User: A tryptophan sits in a helix at this site on the bacterial structural protein P5, among arginines and glutamates. What makes a nanobody suit it?

The target: MDRMPRGIRNNNPGNIRHGEDWKGLAEDQPDDAFCTFVDPQYGIRAMGRVLLNYQRRHGINTVEGIVNRWAPPVENDTGAYVAHVAQRLGVNAEEPIVVTEHLEDLVTALIVHENGVNPYDVEVIMEGCQMARV

The starting nanobody: EVQLVESGGGLVQPGGSLRLSCTTSTSFFRSYLMGWYRQAPGKQRELVASISGSGGTDYADSMKGRFTISRDNARNTVFLEMNNLTTEDTAVYYCNAKLGKRTLNDKEYWGQGTQVTVSS

Predicted starting complex, target first:
Amino acid sequence: MDRMPRGIRNNNPGNIRHGEDWKGLAEDQPDDAFCTFVDPQYGIRAMGRVLLNYQRRHGINTVEGIVNRWAPPVENDTGAYVAHVAQRLGVNAEEPIVVTEHLEDLVTALIVHENGVNPYDVEVIMEGCQMARV
Amino acid sequence: EVQLVESGGGLVQPGGSLRLSCTTSTSFFRSYLMGWYRQAPGKQRELVASISGSGGTDYADSMKGRFTISRDNARNTVFLEMNNLTTEDTAVYYCNAKLGKRTLNDKEYWGQGTQVTVSS
Repeated sequence: MDRMPRGIRNNNPGNIRHGEDWKGLAEDQPDDAFCTFVDPQYGIRAMGRVLLNYQRRHGINTVEGIVNRWAPPVENDTGAYVAHVAQRLGVNAEEPIVVTEHLEDLVTALIVHENGVNPYDVEVIMEGCQMARV
Repeated sequence: EVQLVESGGGLVQPGGSLRLSCTTSTSFFRSYLMGWYRQAPGKQRELVASISGSGGTDYADSMKGRFTISRDNARNTVFLEMNNLTTEDTAVYYCNAKLGKRTLNDKEYWGQGTQVTVSS
């Protein structure tokens, strides 16, 4: 019951911290470090918005660049994370990509790495990512 | 919007110590990377130390273990303990706050600064 990964329990599989007024935040916020969303589509939307923003605002468009910002080396084994995500996308880690074209794959790879599992049906992932695009 | 208020600066003799404090207005203090920066006359603003919500710290090499950053999440306050001060430490010290990396908001928030003067 309480043994679900924290991100899955919070409907926040990207482990987005408090501090911004995201769509779909639950009224009750039981985790003092990480946001709780009303359903997983909104948590996935938040991930998508962040990833799209990396390219749009910062010009970051490689798996290596994205993951270094998402999970920097000071707190993570970023090299293993980069390798995992690049493998799942089928791209070279330093190859430029168009983030919106890879968004579902990026989000899925991040969810698996952050939580150890992806519990969501593909349509939940697709819905959250499409919400991020609009 | 985050408001930051520094205190604890002043005049101190070489070899002395000061403790700076910075109190924040945010409800989500734990989400912020807090930092101390300084700017001496004619120099660029430089990082002194930073501390994450989970307590991870980073220090500029030139501080050489003389300075300690800490935070009290219950009181929304970050501290800088400065020991063995020299005249080279004379500067305006600024508190800084940034949300983490998984955010849309890239804004840095700065206090107005507190003067530290090391003089014999």

Advisor: All structures and binding outcomes here are computed predictions, with no assay behind them. Numbering is sequential along each chain, not an antibody scheme. The tryptophan is the target's Trp70, contacted by the binder's CDR3 loop. Each round is compared with the parent, the best design so far.

User: The first round combines the binder swaps Leu99Ala, Thr103Val and Glu108Asp. Leu99 rests on the target's Gly19 and Glu20, Thr103 on Glu20, and Glu108 has no lasting contact. What happens?

Advisor: The set is predicted to be harmful, so the parent stays. No reliable bound arrangement emerges, and no single swap can be blamed.

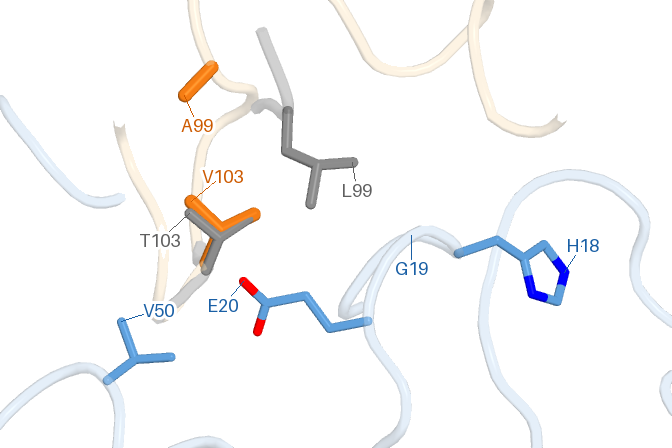
Thr103Val and Leu99Ala near target His18, Gly19, Glu20 and Val50, with old side chains gray, new ones orange and target residues blue. Here and below, any dashes link polar atoms that lie close in one sampled model; the text goes by what most predictions agree on, which may be fewer bonds.

User: What about Phe28Thr in CDR1, where the ring lies against the target's His18 and Gly19?

Advisor: It is predicted to be harmless, without gain, and is not kept. Threonine touches the same residues, suggesting that a ring is optional here.

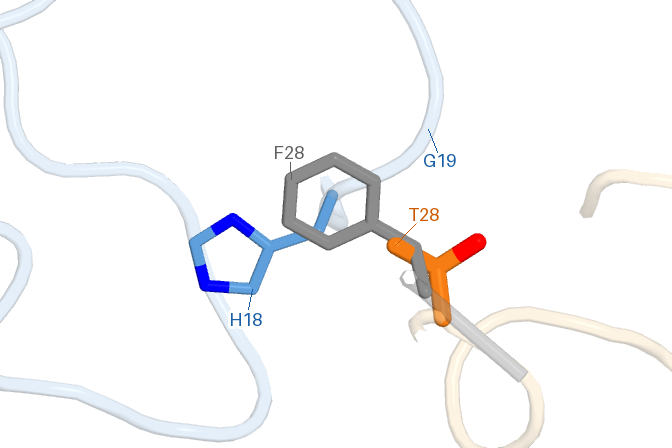
Phe28Thr beside target His18 and Gly19.

User: And Thr103Val alone, next to the target's Glu20?

Advisor: This swap is predicted to be helpful and enters the parent. Valine keeps that contact, replacing a hydroxyl with a methyl that may suit the carbon stretch of glutamate. Elsewhere, binder Leu33 reaches target Val74 and binder Asn105 hydrogen-bonds to target Arg57, although Leu99 and Lys101 lose some contacts.

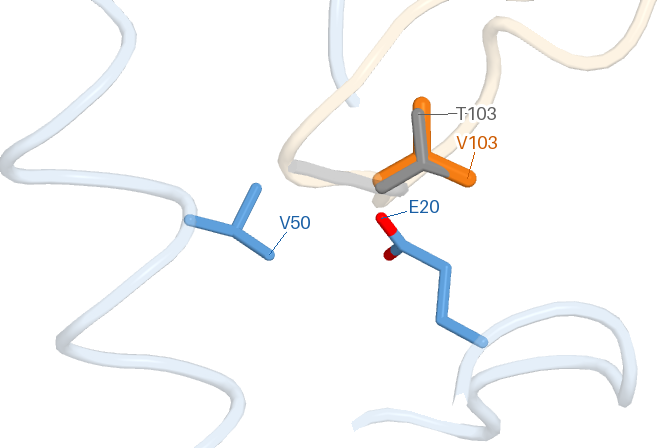
Thr103Val beside target Glu20 and Val50.

User: Lys101 in CDR3 touches the target's Trp70 and Pro72, forms a salt bridge with Glu75, and sits near the like-charged Arg17. How does Lys101Gly fare?

Advisor: On this parent it is predicted to be very harmful, and is dropped. Glycine's backbone hydrogen-bonds to Arg17, but the lysine's contacts vanish, as does binder Ser52's bond to Glu75. This parent may depend on that support.

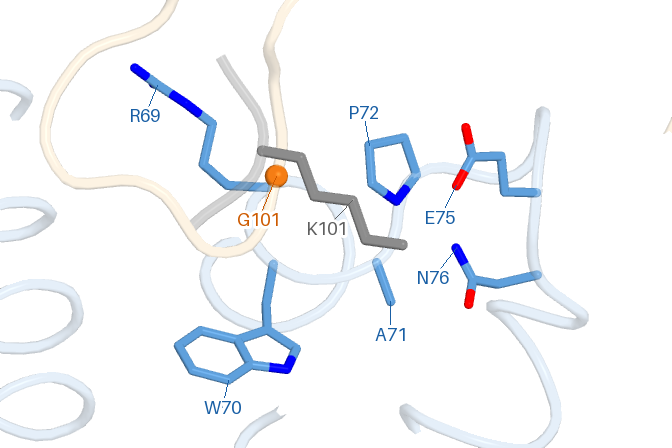
Lys101Gly near target Arg69, Trp70, Pro72 and Glu75.

User: Next come Ser31Asn, Ser54Gly and Asp58Asn. In CDR1, Ser31 touches the target's Arg17 and hydrogen-bonds to His18's backbone. In CDR2, Ser54 grazes Arg17 and Glu75, and Asp58 grazes Val74.

Advisor: Together they are predicted to be very harmful and are discarded. The complex has no dependable placement. Disturbing Ser31's bond is a plausible cause, but that swap is not isolated.

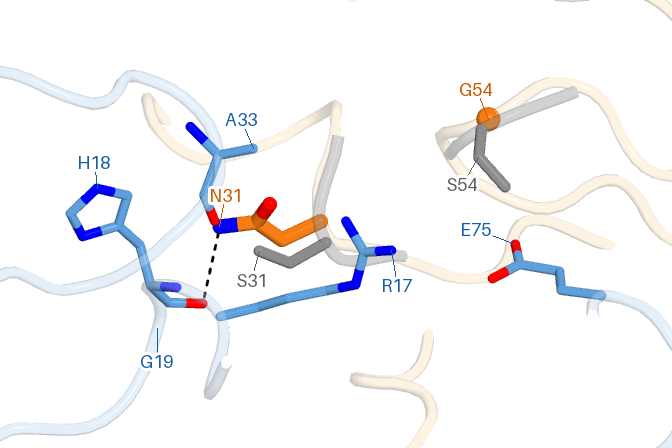
Ser31Asn and Ser54Gly near target Arg17, His18, Ala33 and Glu75.

User: What does Asn105Phe do? This CDR3 asparagine hydrogen-bonds to the target's Arg57 and, through its backbone, to Glu20.

Advisor: The prediction is a harmless change, leaving the parent as it is. The ring lies against Arg57, perhaps making up for the lost hydrogen bonds.

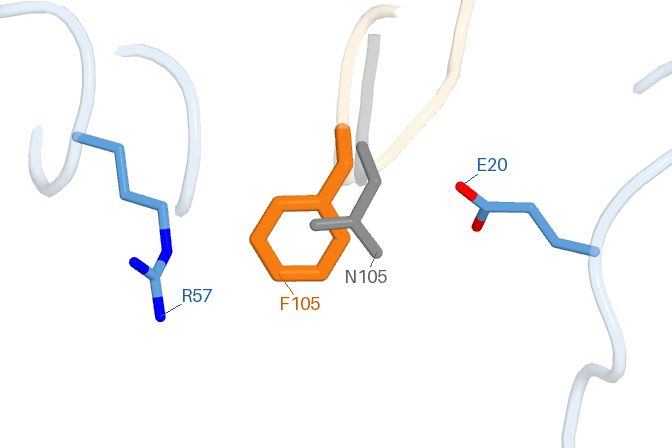
Asn105Phe beside target Glu20 and Arg57.

User: Suppose Asn105Phe comes with Phe28Tyr and Ser50Ile. Phe28 touches the target's His18 and Gly19, while Ser50 in CDR2 only brushes Val74.

Advisor: The combination is predicted to be helpful, and all three carry forward. Tyr28 keeps the old contacts, Ile50 settles against Val74, and Phe105 meets Arg57 while retaining the backbone bond to Glu20. Binder Leu99 loses touch with Gly19. Hydrophobic contact at Val74 could explain the gain, but the credit belongs to the set.

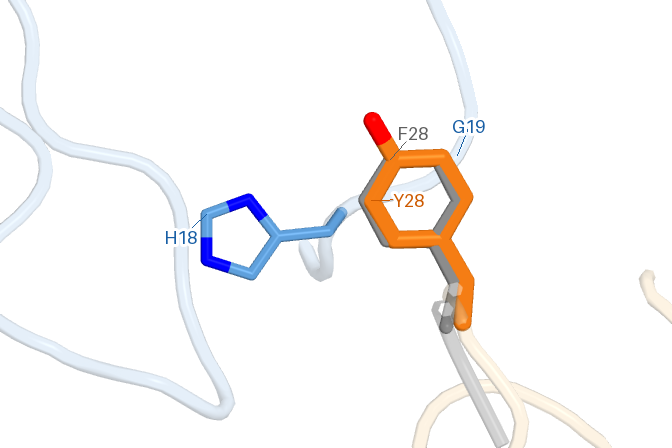
Phe28Tyr beside target His18 and Gly19.

User: How about Tyr28Leu, Leu33Gln and Val103Lys? The old residues touch the target's His18 and Gly19, Val74, and Glu20, respectively.

Advisor: This round is predicted to be severely harmful, with no credible docking, and is set aside. Glutamine may suit the nonpolar Val74 poorly, and lysine may be repelled by nearby target arginines, but the effects cannot be separated.

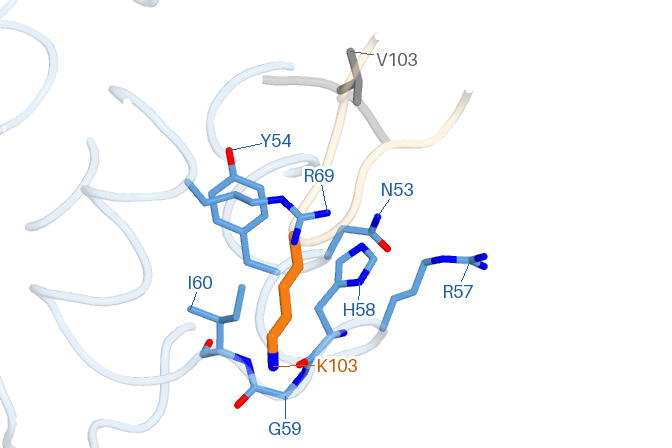
Val103Lys overlaid on the parent's pose, near target Asn53, Tyr54, Arg57, His58 and Arg69.

User: Leu99 in CDR3 now has no persistent target contact. What comes of Leu99Phe?

Advisor: Phenylalanine is predicted to be helpful and joins the parent. It reaches the target's Gly19 and Glu20. Glycine leaves its backbone exposed, and a broad, flat ring probably covers that surface better than leucine.

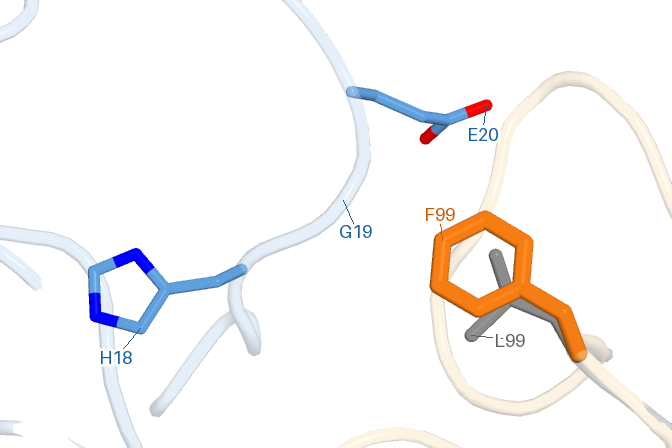
Leu99Phe beside target His18, Gly19 and Glu20.

User: What about Lys101Gly on this parent? Lysine touches the target's Pro72 and pairs with Glu75, still close to Arg17.

Advisor: Here it is predicted to be helpful, and is kept. Glycine's backbone hydrogen-bonds to target Tyr54, and binder Ser54 bonds to Arg17, although Val103 leaves Glu20. Lysine had already lost its Trp70 contact, so removing it may now cost less while easing repulsion from Arg17. The same swap can go opposite ways on different parents.

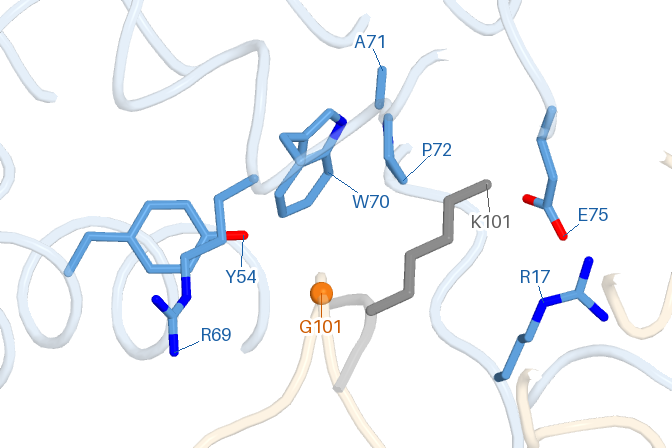
Lys101Gly near target Arg17, Tyr54, Trp70, Pro72 and Glu75.

User: Asp106 in CDR3 forms a salt bridge with the target's Arg69. And Asp106Trp?

Advisor: That is predicted to be very harmful, so aspartate stays. Tryptophan touches Arg69 but cannot complement its charge. Binder Arg30 and Ser54 also lose hydrogen bonds to Arg17, and Leu104 loses its bond to Glu20, suggesting that the bulk shifts the wider interface.

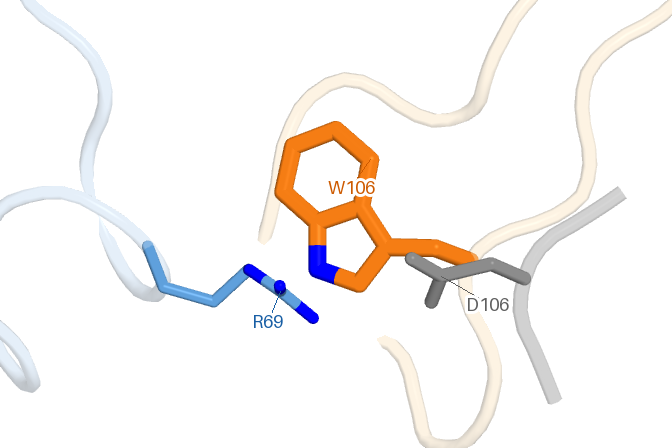
Asp106Trp beside target Arg69.

User: How does Phe105Val compare, given that Phe105 lies against the target's Arg57 and bonds through its backbone to Glu20?

Advisor: Valine is predicted to be harmless, though no better, and is not adopted. The backbone bond survives while the Arg57 contact goes, so this side chain seems to matter little.

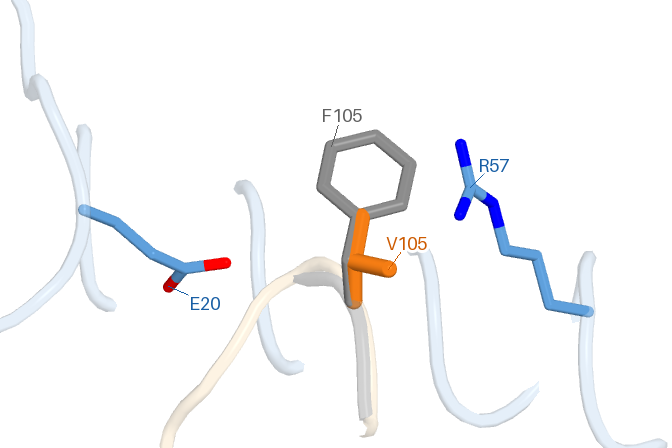
Phe105Val beside target Glu20 and Arg57.

User: Arg102 in CDR3 lies against the target's Trp70, hydrogen-bonds to the backbones of Gly14 and Trp70, and forms a salt bridge with Glu114. What follows from Arg102Pro?

Advisor: A strongly harmful effect is predicted, and arginine remains. Proline touches Val50 and Trp70 but lacks the reach, charge and hydrogen-bond donors for those polar contacts, which probably explains the loss. Binder Arg30 and Ser54 also lose their bonds to Arg17.

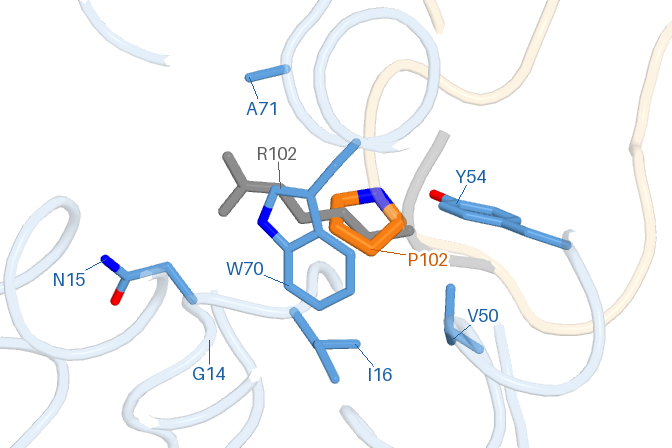
Arg102Pro near target Gly14, Val50, Tyr54 and Trp70.

User: And Arg102Ser with Ile50Val and Gly53Asn? Arg102 has those same contacts, Ile50 touches the target's Val74, and Gly53 in CDR2 skims Arg17 and Glu75.

Advisor: The trio is predicted to be very harmful and is dropped. No trustworthy binding position appears. Losing arginine is a likely contributor, given the proline result, but the other swaps may matter too.

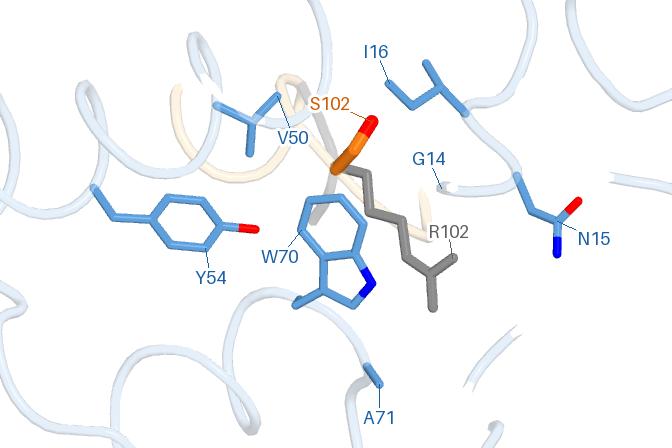
Arg102Ser near target Gly14, Val50, Tyr54 and Trp70.

User: What about reversing a charge in CDR1 with Arg30Glu? Arg30's backbone hydrogen-bonds to the target's Arg17.

Advisor: The reversal is predicted to be harmless, with no advantage, so the parent stands. Glutamate touches target Ala33 instead. Arg30's starting salt bridge to target Asp32 is already absent, which may explain why its charge matters little.

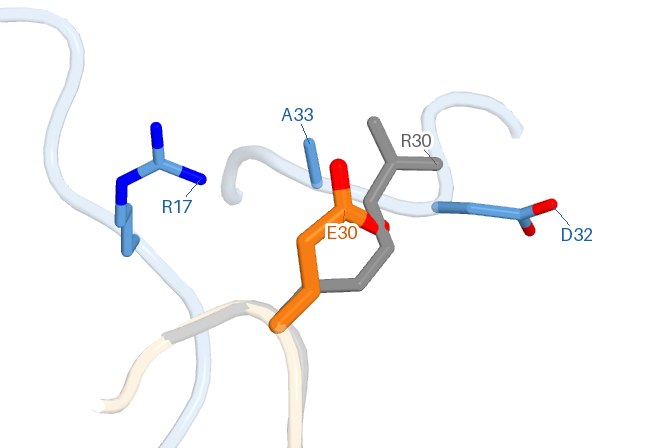
Arg30Glu near target Arg17, Asp32 and Ala33.

User: Which design comes out best, and what does this target want?

Advisor: The best carries Phe28Tyr, Ser50Ile, Leu99Phe, Lys101Gly, Thr103Val and Asn105Phe. It is predicted to bind far better than the start, with a confidently modelled interface.

Its sequence: EVQLVESGGGLVQPGGSLRLSCTTSTSYFRSYLMGWYRQAPGKQRELVAIISGSGGTDYADSMKGRFTISRDNARNTVFLEMNNLTTEDTAVYYCNAKFGGRVLFDKEYWGQGTQVTVSS

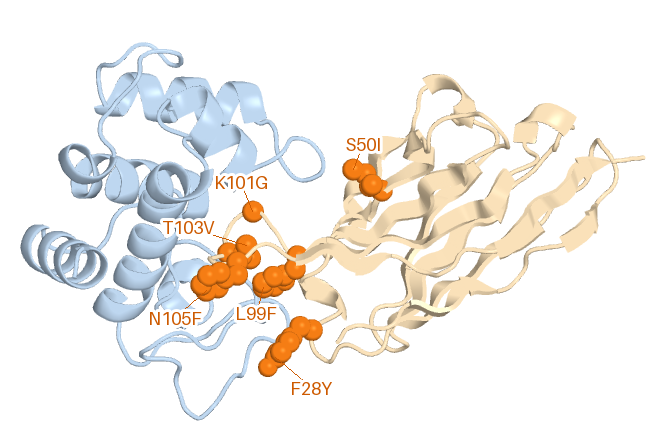
The final complex, with the target pale blue, the binder pale orange and side chains that differ from the start as orange spheres.

The predictions favor a CDR3 anchored by charge: Arg102 against the target's Trp70 and Glu114, and Asp106 paired with Arg69. Binder Leu104, never swapped, nestles among target Trp22, Arg49, Val50 and Asn53.

Around that core, they favor an aromatic ring at binder position 99 over the target's Gly19 and Glu20, and valine over threonine at 103. The favored design also places hydrophobic Leu33 and Ile50 against target Val74, and small polar Ser31, Ser52 and Ser54 by target His18, Glu75 and Arg17, though their individual contributions are untested. Binder positions 28, 30 and 105 appear tolerant.

The predictions argue against replacing Arg102 with a short, uncharged residue or putting uncharged bulk at 106. They favor glycine at 101 only in the later setting, with Tyr28, Ile50, Phe99 and Phe105 in place.